# An antibody Fv against a bacterial DUF3368 protein

Target, a bacterial DUF3368 domain-containing protein: MIVSNTSPIINLACIGRLDWLPMLYGEIVIPPAVFHEITVAAPNSPGAVEVRTAAWIRQYPVNNPPLVASLLLELDPGEAEAIACALEVKAKLLLIDERRGRLVAHRLGLSVTGLMGVLLLARKRGLIDSIRPSLDDLRRVAGFWISDALYRRVIEEAGE

Starting antibody Fv: VH: QVQLVQSGGGLVQPGGSLRVSCAASGFTLGDHYMDWVRQAPGKGFEWVGRSIDILGTQTTEYAASVRGRFTISRHTSEDLLYLELNTVKTEDTAVYFCARPHIIESIVDLNNRGFGIWGQGTMVTVSS VL: DIQMTQSPSSVSASVGDRVIITCRASQGVLEFLAWYQQKPGRAPRLLIYDADYLASGVPSRFSGRGSGTEFTLTINSLQPEDFATYYCQQDFRLPETFGGGTKVEIK

Here is the predicted structure of the unmutated complex.
Amino acid sequence: MIVSNTSPIINLACIGRLDWLPMLYGEIVIPPAVFHEITVAAPNSPGAVEVRTAAWIRQYPVNNPPLVASLLLELDPGEAEAIACALEVKAKLLLIDERRGRLVAHRLGLSVTGLMGVLLLARKRGLIDSIRPSLDDLRRVAGFWISDALYRRVIEEAGE
Amino acid sequence: QVQLVQSGGGLVQPGGSLRVSCAASGFTLGDHYMDWVRQAPGKGFEWVGRSIDILGTQTTEYAASVRGRFTISRHTSEDLLYLELNTVKTEDTAVYFCARPHIIESIVDLNNRGFGIWGQGTMVTVSS
Amino acid sequence: DIQMTQSPSSVSASVGDRVIITCRASQGVLEFLAWYQQKPGRAPRLLIYDADYLASGVPSRFSGRGSGTEFTLTINSLQPEDFATYYCQQDFRLPETFGGGTKVEIK
């Protein structure tokens, strides 16, 4: 199973590429906190309609309150529930962008990737011919922060 | 150098018990999930179970074929992993391997893939 | 559980030949498939992860491809040291499962 946090979903929706997720990963699992962040807390935001209606998104209620409480000491609710969800369903991969959440998840035995990893995989699988337009859209349209150093490294990783 | 060195094993009667040990060197055992995988003579591989420390507590998963009979444990400060085989059956006869995932670390990913580091294997023979 | 089916079960080939081994999953595993080489009396060696990435130190004559349910391992220009048994393995879902193996014999 593949579990996702809020950031990958919203940012891909902002640049009109939310369809990459089912094409690359098939079914995506999200916890209730992530669903709430996308659909209830910001009901007019990009991706809200898709998350409510997409057949390829499944909600999984996390059933480990002590673990979630421990994770909340360091992480926000969406991140804490996403990691707890991923551990409970024994996820192969967790899609998460926030640096602290990624490090905590990996220390707990999870494999993690973020938006840049999704972008590189989309290019490798031929969904796009170049990553630069999508990187530029993420910075400008979605407002996703990408340092100049990260931008250059991702371009190099793609062979561009 | 990263390696896994196994010890223990041998001959055991059906219904008996045996322990196999796995010593890690060149990495910290507590930073990784660890698996046991077995290979019956002349056969392919069967995953036996997984152990990981989550927030100071060991969590384990077992294959259905061994659940309730085998126990995985750790002595994490000594970088030791154990497999205790209890109530053994003749079908438990196999070479037992401890294994660690292959680690992929890049600027965009932190991943575990397959089994990158294997112990040398320990033969367990269950025979009456 | 996800069943992994390997074919052929054995192949006899000469040095320099191209060998192709096929692996099929009973359910989709995306790209989460590994290939291993095992010589008699030894532990397996990881050759390929994520269907088509070579593990460190693996010769470039080995290559993999596939996604979903159908995967191949190709050995271009078979060498004497490639005599071994090869296994595929899905690591998409527990329990992680292996193919039955393909024995490559050099004639």

The site centres on a target loop running from Gly109 to Gly114, which the antibody's CDR-H3 engages with hydrogen bonds. The surrounding helices present leucines to the heavy chain, while target Lys92, Lys124 and Arg125 meet acidic light-chain residues.

Numbering is sequential along each chain, and residues without a heavy-chain or light-chain label belong to the target. Computation, not experiment, supplies every structure and every verdict on whether an edit strengthens, weakens or maintains binding. Each mutant is built on and compared with the baseline, the best design so far.

## CDR-H3 along the central loop

Heavy-chain I107E replaces an isoleucine that rests against Leu150 and Arg153. The mutant is far inferior by the score. It yields no reliable pose, so its contacts are unknown, but a carboxylate probably suits the greasy surface around Leu150 poorly, even with an arginine nearby.

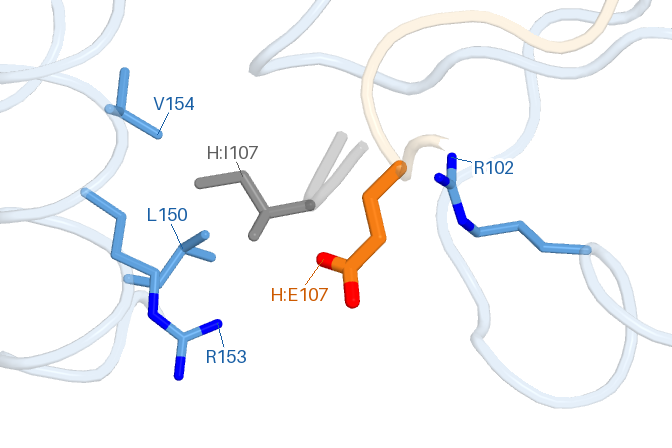
Heavy-chain I107E is laid onto the baseline pose near Leu150 and Arg153, with the old side chain gray, the new one orange and target residues blue. Only one of the repeated predictions is pictured each time, with dashes for its possible hydrogen bonds; the description keeps to bonds found in a majority of the models.

Heavy-chain D109E lengthens an aspartate that hydrogen-bonds to Thr113. This mutant is superior by the score and becomes the baseline. The glutamate lies against Thr113, and heavy-chain Val108 gains a backbone-to-backbone hydrogen bond with Gly114. Since the charge is unchanged, the benefit may come from how the loop settles.

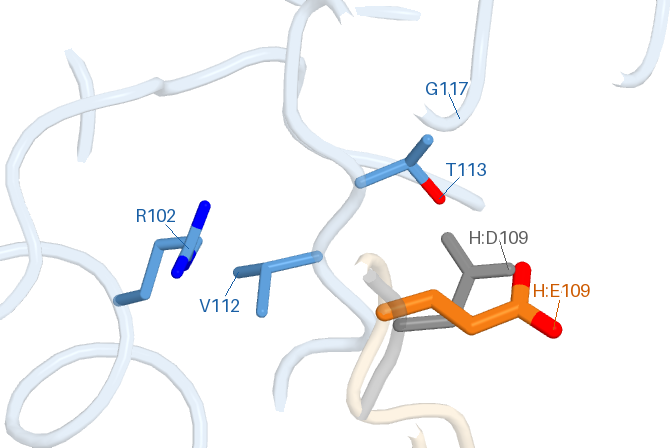
Heavy-chain D109E is shown with Arg102, Val112, Thr113 and Gly117.

Heavy-chain Y33F+I52P+I107F alters a tyrosine on Gly109, an isoleucine on Leu108 and Gly109, and the isoleucine on Leu150 and Arg153. By the score, the combination is inferior. Heavy-chain Phe33 keeps its contact and heavy-chain Phe107 extends to Val154 and Glu157, but the proline makes no lasting contact, and heavy-chain Leu55 leaves Leu67 and Leu108. Proline may distort CDR-H2, although its effect is not isolated.

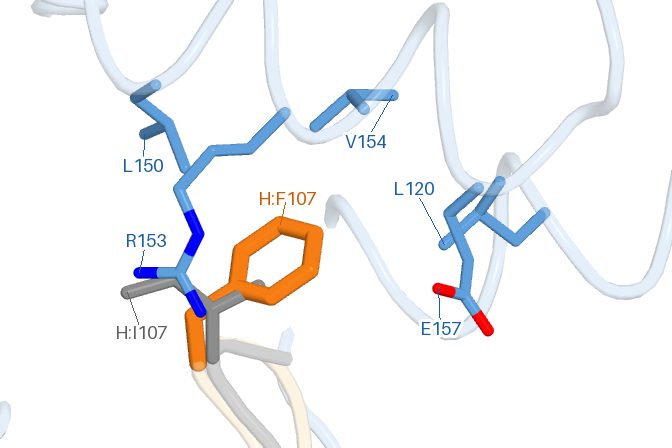
Heavy-chain I107F is shown among Leu150, Arg153, Val154 and Glu157.

Heavy-chain Y33F+E109D+N111L changes the tyrosine on Gly109, the glutamate on Thr113, and an asparagine that touches Ser111 and hydrogen-bonds to the Val112 backbone. The result is far inferior. The restored aspartate bonds to Thr113 and pairs with Arg102, but neither of the other new side chains holds a contact. Backbone hydrogen bonds from CDR-H3 to Gly114 and Lys92 disappear, suggesting a less well seated loop.

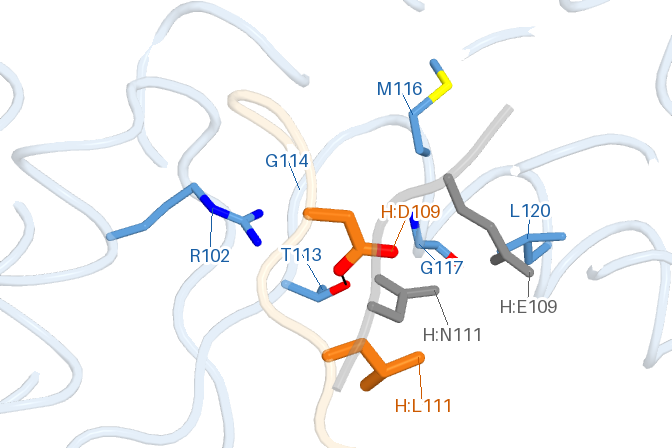
Heavy-chain E109D+N111L is shown near Arg102, Thr113 and Gly114, with the baseline laid onto the mutant's pose.

Heavy-chain N111S + light-chain D91N edits the same asparagine on Ser111 and Val112, along with an aspartate that forms a salt bridge and a backbone hydrogen bond to Lys92. The score rates the pair far inferior, and no dependable pose emerges. Removing the charge that partners Lys92 is a plausible cause, though the shorter serine may contribute.

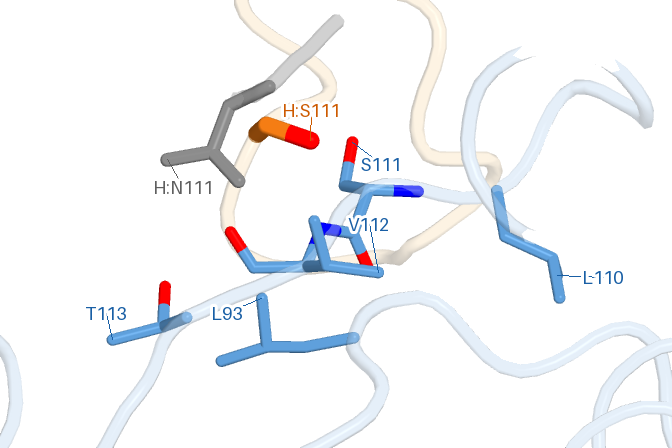
Heavy-chain N111S is laid onto the baseline pose beside Leu93, Ser111 and Val112.

Heavy-chain N111L + light-chain F92N again replaces that asparagine, now together with a phenylalanine lying against Lys92. The mutant proves superior, and both edits enter the baseline. The leucine only grazes Leu93, His106, Ser111 and Val112, and the new asparagine brushes Lys92. Heavy-chain Glu109 gains a hydrogen bond to Thr113, heavy-chain Asn112 bonds to the Leu110 backbone, and heavy-chain Leu110 settles on Val112.

These neighbouring adjustments may explain the gain. The CDR-H3 bonds to Gly114 and Lys92 vanish here too, so their loss alone cannot explain the earlier mutant carrying heavy-chain N111L.

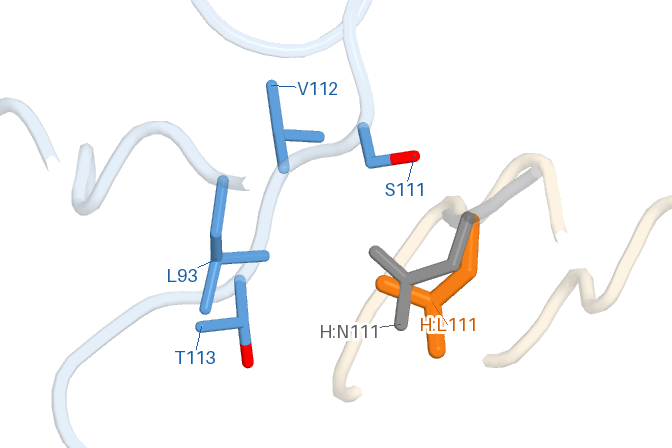
Heavy-chain N111L is shown with Leu93, Ser111, Val112 and Thr113.

## The heavy-chain loops around His106 and Thr113

Heavy-chain D31W+I54F+I103T replaces an aspartate skimming His106 and Arg107, an isoleucine on Leu87, and an isoleucine just reaching His106. It is far inferior by the score. The tryptophan remains peripheral, the phenylalanine lies on Leu108, and the threonine has no stable partner. Heavy-chain Leu55 loses Leu67 and Leu108, and heavy-chain Asn112 loses its hydrogen bond to His106, so the damage may be largely indirect.

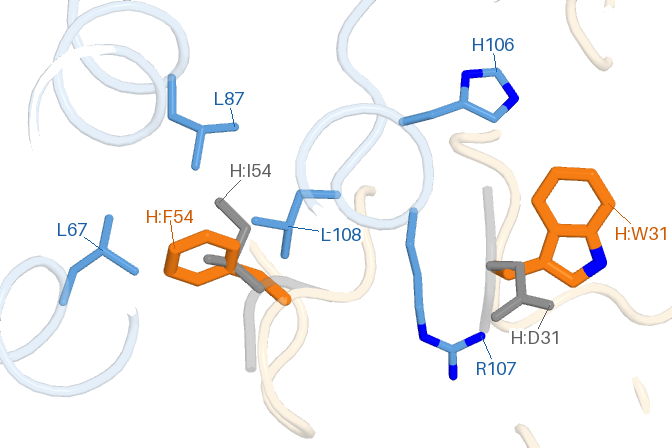
Heavy-chain D31W+I54F is shown with Leu67, Leu87, His106, Arg107 and Leu108.

Heavy-chain D31E+L111Y enlarges the aspartate near His106 and Arg107 and the leucine that grazes the central loop. This pair is inferior by a wide margin. The glutamate scarcely reaches Arg107, while the tyrosine presses on Leu93, Ser111, Val112 and Thr113. Heavy-chain Glu109 loses Thr113, and the bond to the Leu110 backbone breaks. The ring may win its contacts by crowding out its neighbours.

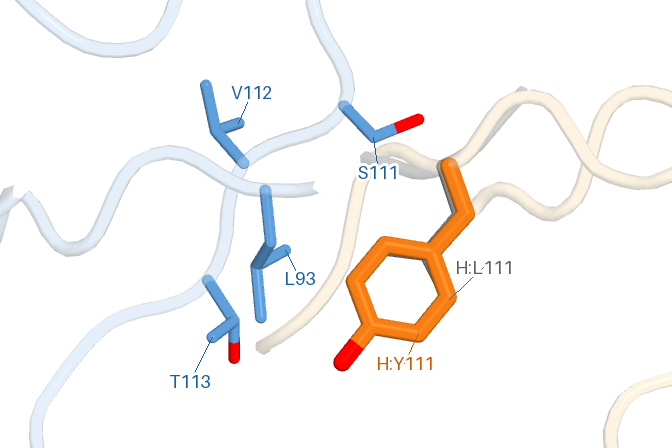
Heavy-chain L111Y is shown beside Leu93, Ser111, Val112 and Thr113.

Heavy-chain Y33R+E109I exchanges the tyrosine on Gly109 and the glutamate bonded to Thr113. The score places it far below the baseline. The arginine hardly meets Gly109, and the isoleucine contacts Gly117 instead of Thr113. Heavy-chain Val108 regains its Gly114 bond but loses Arg102 and Leu120. A branched side chain may displace the loop, though the arginine could share the blame.

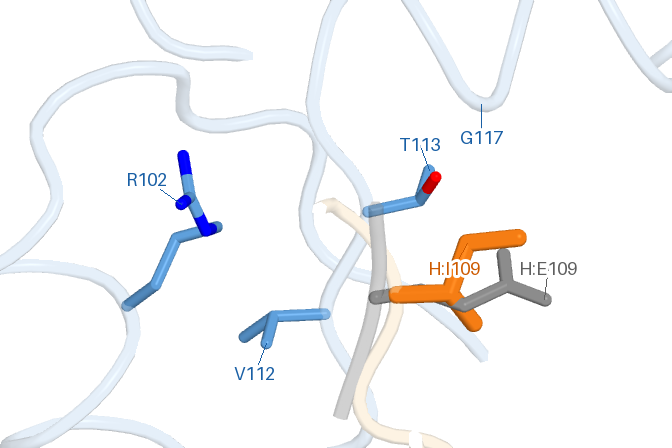
Heavy-chain E109I is shown with Arg102, Val112, Thr113 and Gly117.

## The light-chain edge

Light-chain E31L+F32Y+Y53F changes a glutamate salt-bridged to Arg125, a phenylalanine on Ile2 and Lys92, and a tyrosine hydrogen-bonded to Lys124. The mutant is far inferior. The leucine contacts Leu121 and Arg125, the new tyrosine keeps only Lys92, and the new phenylalanine touches Lys124 without bonding. Light-chain Asp52 picks up a salt bridge to Arg125, but this basic surface probably misses its original polar partners.

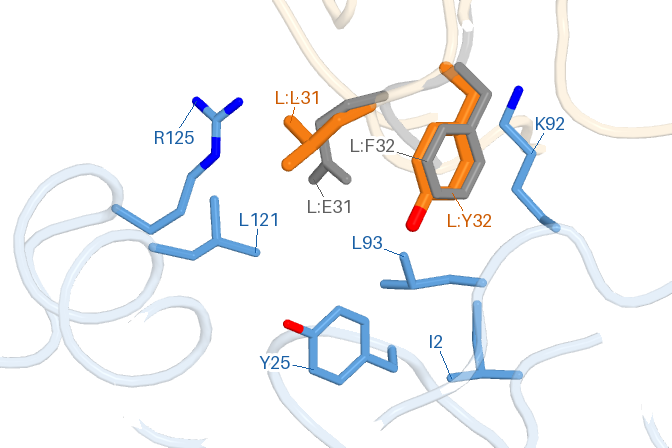
Light-chain E31L+F32Y is shown with Ile2, Lys92, Leu121 and Arg125.

Light-chain L30F enlarges a leucine in faint contact with Leu24 and Tyr25. By the score it is inferior. The ring finds no steady contact, perhaps because it cannot fit where the leucine sits.

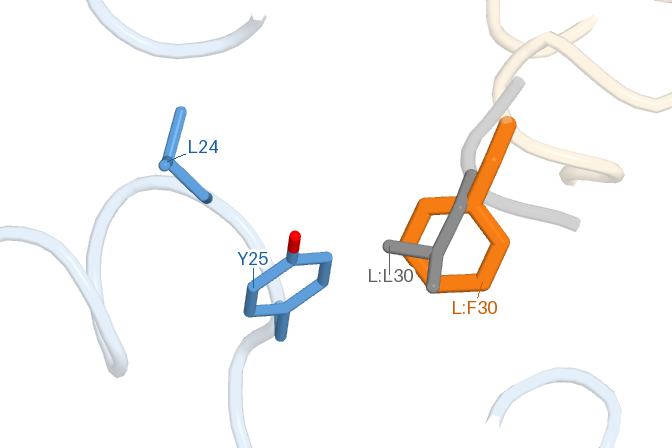
Light-chain L30F is shown near Leu24 and Tyr25.

## Gly109 and the leucine patches

Heavy-chain Y33F, on its own, removes the hydroxyl from the tyrosine on Gly109. The score is about level, and the baseline keeps tyrosine. The ring still covers Gly109, so the hydroxyl seems dispensable, although heavy-chain Asn112 loses its bond to the Leu110 backbone. The earlier setbacks involving this edit probably owe more to its companions.

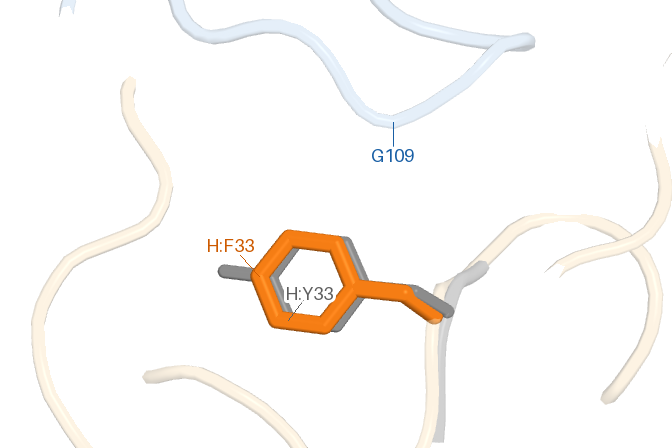
Heavy-chain Y33F is shown with Gly109.

Heavy-chain L55F+I107L+E109A replaces the leucine on Leu67 and Leu108, the isoleucine on Leu150 and Arg153, and the glutamate bonded to Thr113. The combination is superior by the score, and all three edits are carried forward. The phenylalanine adds Ser70 and Leu71 to the old contacts, and the new leucine adds Ala149. Alanine still touches Thr113, which now hydrogen-bonds to the backbone of heavy-chain Val108. Broader nonpolar packing is a likely reason, but no single edit can take the credit.

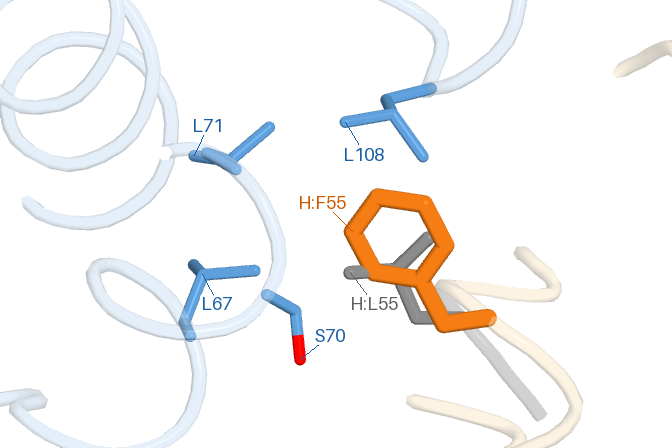
Heavy-chain L55F is shown among Leu67, Ser70, Leu71 and Leu108.

## The rim at Arg125 and His106

Light-chain E31L replaces a glutamate that, in this baseline, only brushes Leu121 and Arg125. The mutant comes out inferior. The leucine rests on Leu121, light-chain Leu30 meets Tyr25, and light-chain Asp52 and light-chain Gly66 engage Arg125. These gains do not explain the result, which may reflect the loss of negative charge near a basic patch.

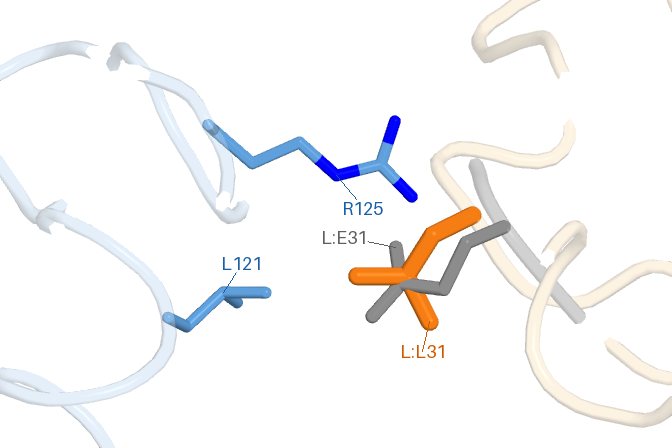
Light-chain E31L is shown with Leu121 and Arg125.

Heavy-chain I103P replaces an isoleucine in marginal contact with His106. It is far inferior by the score. The proline holds no contact, the pose shifts, and heavy-chain Asn112 loses its hydrogen bond to His106. That bond also disappears in the mutant containing heavy-chain I103T, which suggests that the isoleucine supports the shape of CDR-H3.

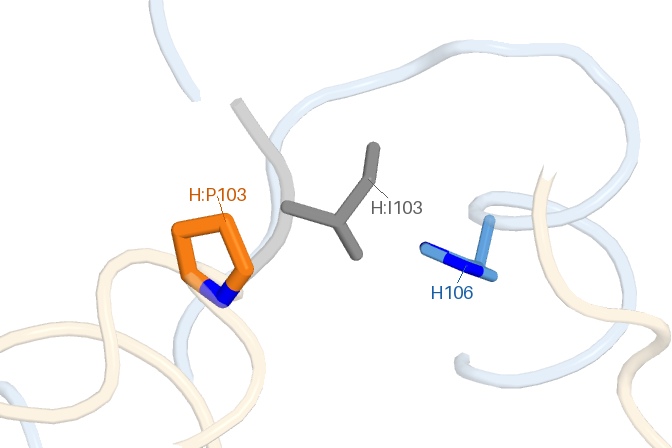
Heavy-chain I103P is shown beside His106.

## The interface as a whole

The best design carries heavy-chain L55F+I107L+D109A+N111L and light-chain F92N. It is far superior to the start by the score, and its interface is predicted with confidence.

Final sequence: VH: QVQLVQSGGGLVQPGGSLRVSCAASGFTLGDHYMDWVRQAPGKGFEWVGRSIDIFGTQTTEYAASVRGRFTISRHTSEDLLYLELNTVKTEDTAVYFCARPHIIESLVALLNRGFGIWGQGTMVTVSS VL: DIQMTQSPSSVSASVGDRVIITCRASQGVLEFLAWYQQKPGRAPRLLIYDADYLASGVPSRFSGRGSGTEFTLTINSLQPEDFATYYCQQDNRLPETFGGGTKVEIK

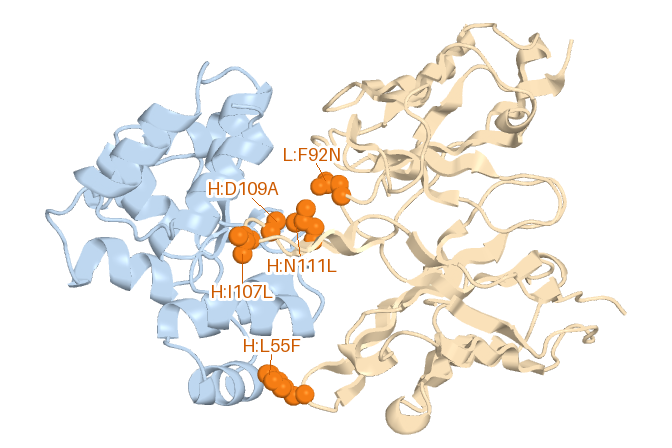
The final complex is shown with the target pale blue, the binder pale orange and side chains that differ from the start as orange spheres.

The predictions favor a CDR-H3 that grips the central loop largely through its backbone, with heavy-chain Val108 bonding to Thr113, heavy-chain Leu110 to Val112 and heavy-chain Asn112 to Ser111. The last of these also bonds to His106, apparently supported by heavy-chain Ile103. Heavy-chain position 109 needs no charge, since alanine serves, and leucine can suit heavy-chain position 111, depending on the accompanying edits.

On the flanks, the predictions favor nonpolar side chains against the target's leucines: heavy-chain Phe55 by Leu67 and Leu108, and heavy-chain Leu107 by Leu150. Either tyrosine or phenylalanine at heavy-chain position 33 covers Gly109. The basic residues are best met by acidic or polar partners, with light-chain Asp91 at Lys92, light-chain Asp52 and light-chain Tyr53 at Lys124, and light-chain Glu31 near Arg125.

Predicted binding suffers from glutamate at heavy-chain position 107, proline at heavy-chain position 103, phenylalanine at light-chain position 30 and leucine at light-chain position 31. On the weaker evidence of combined edits, the predictions also disfavor proline at heavy-chain position 52, isoleucine at heavy-chain position 109 and tyrosine at heavy-chain position 111.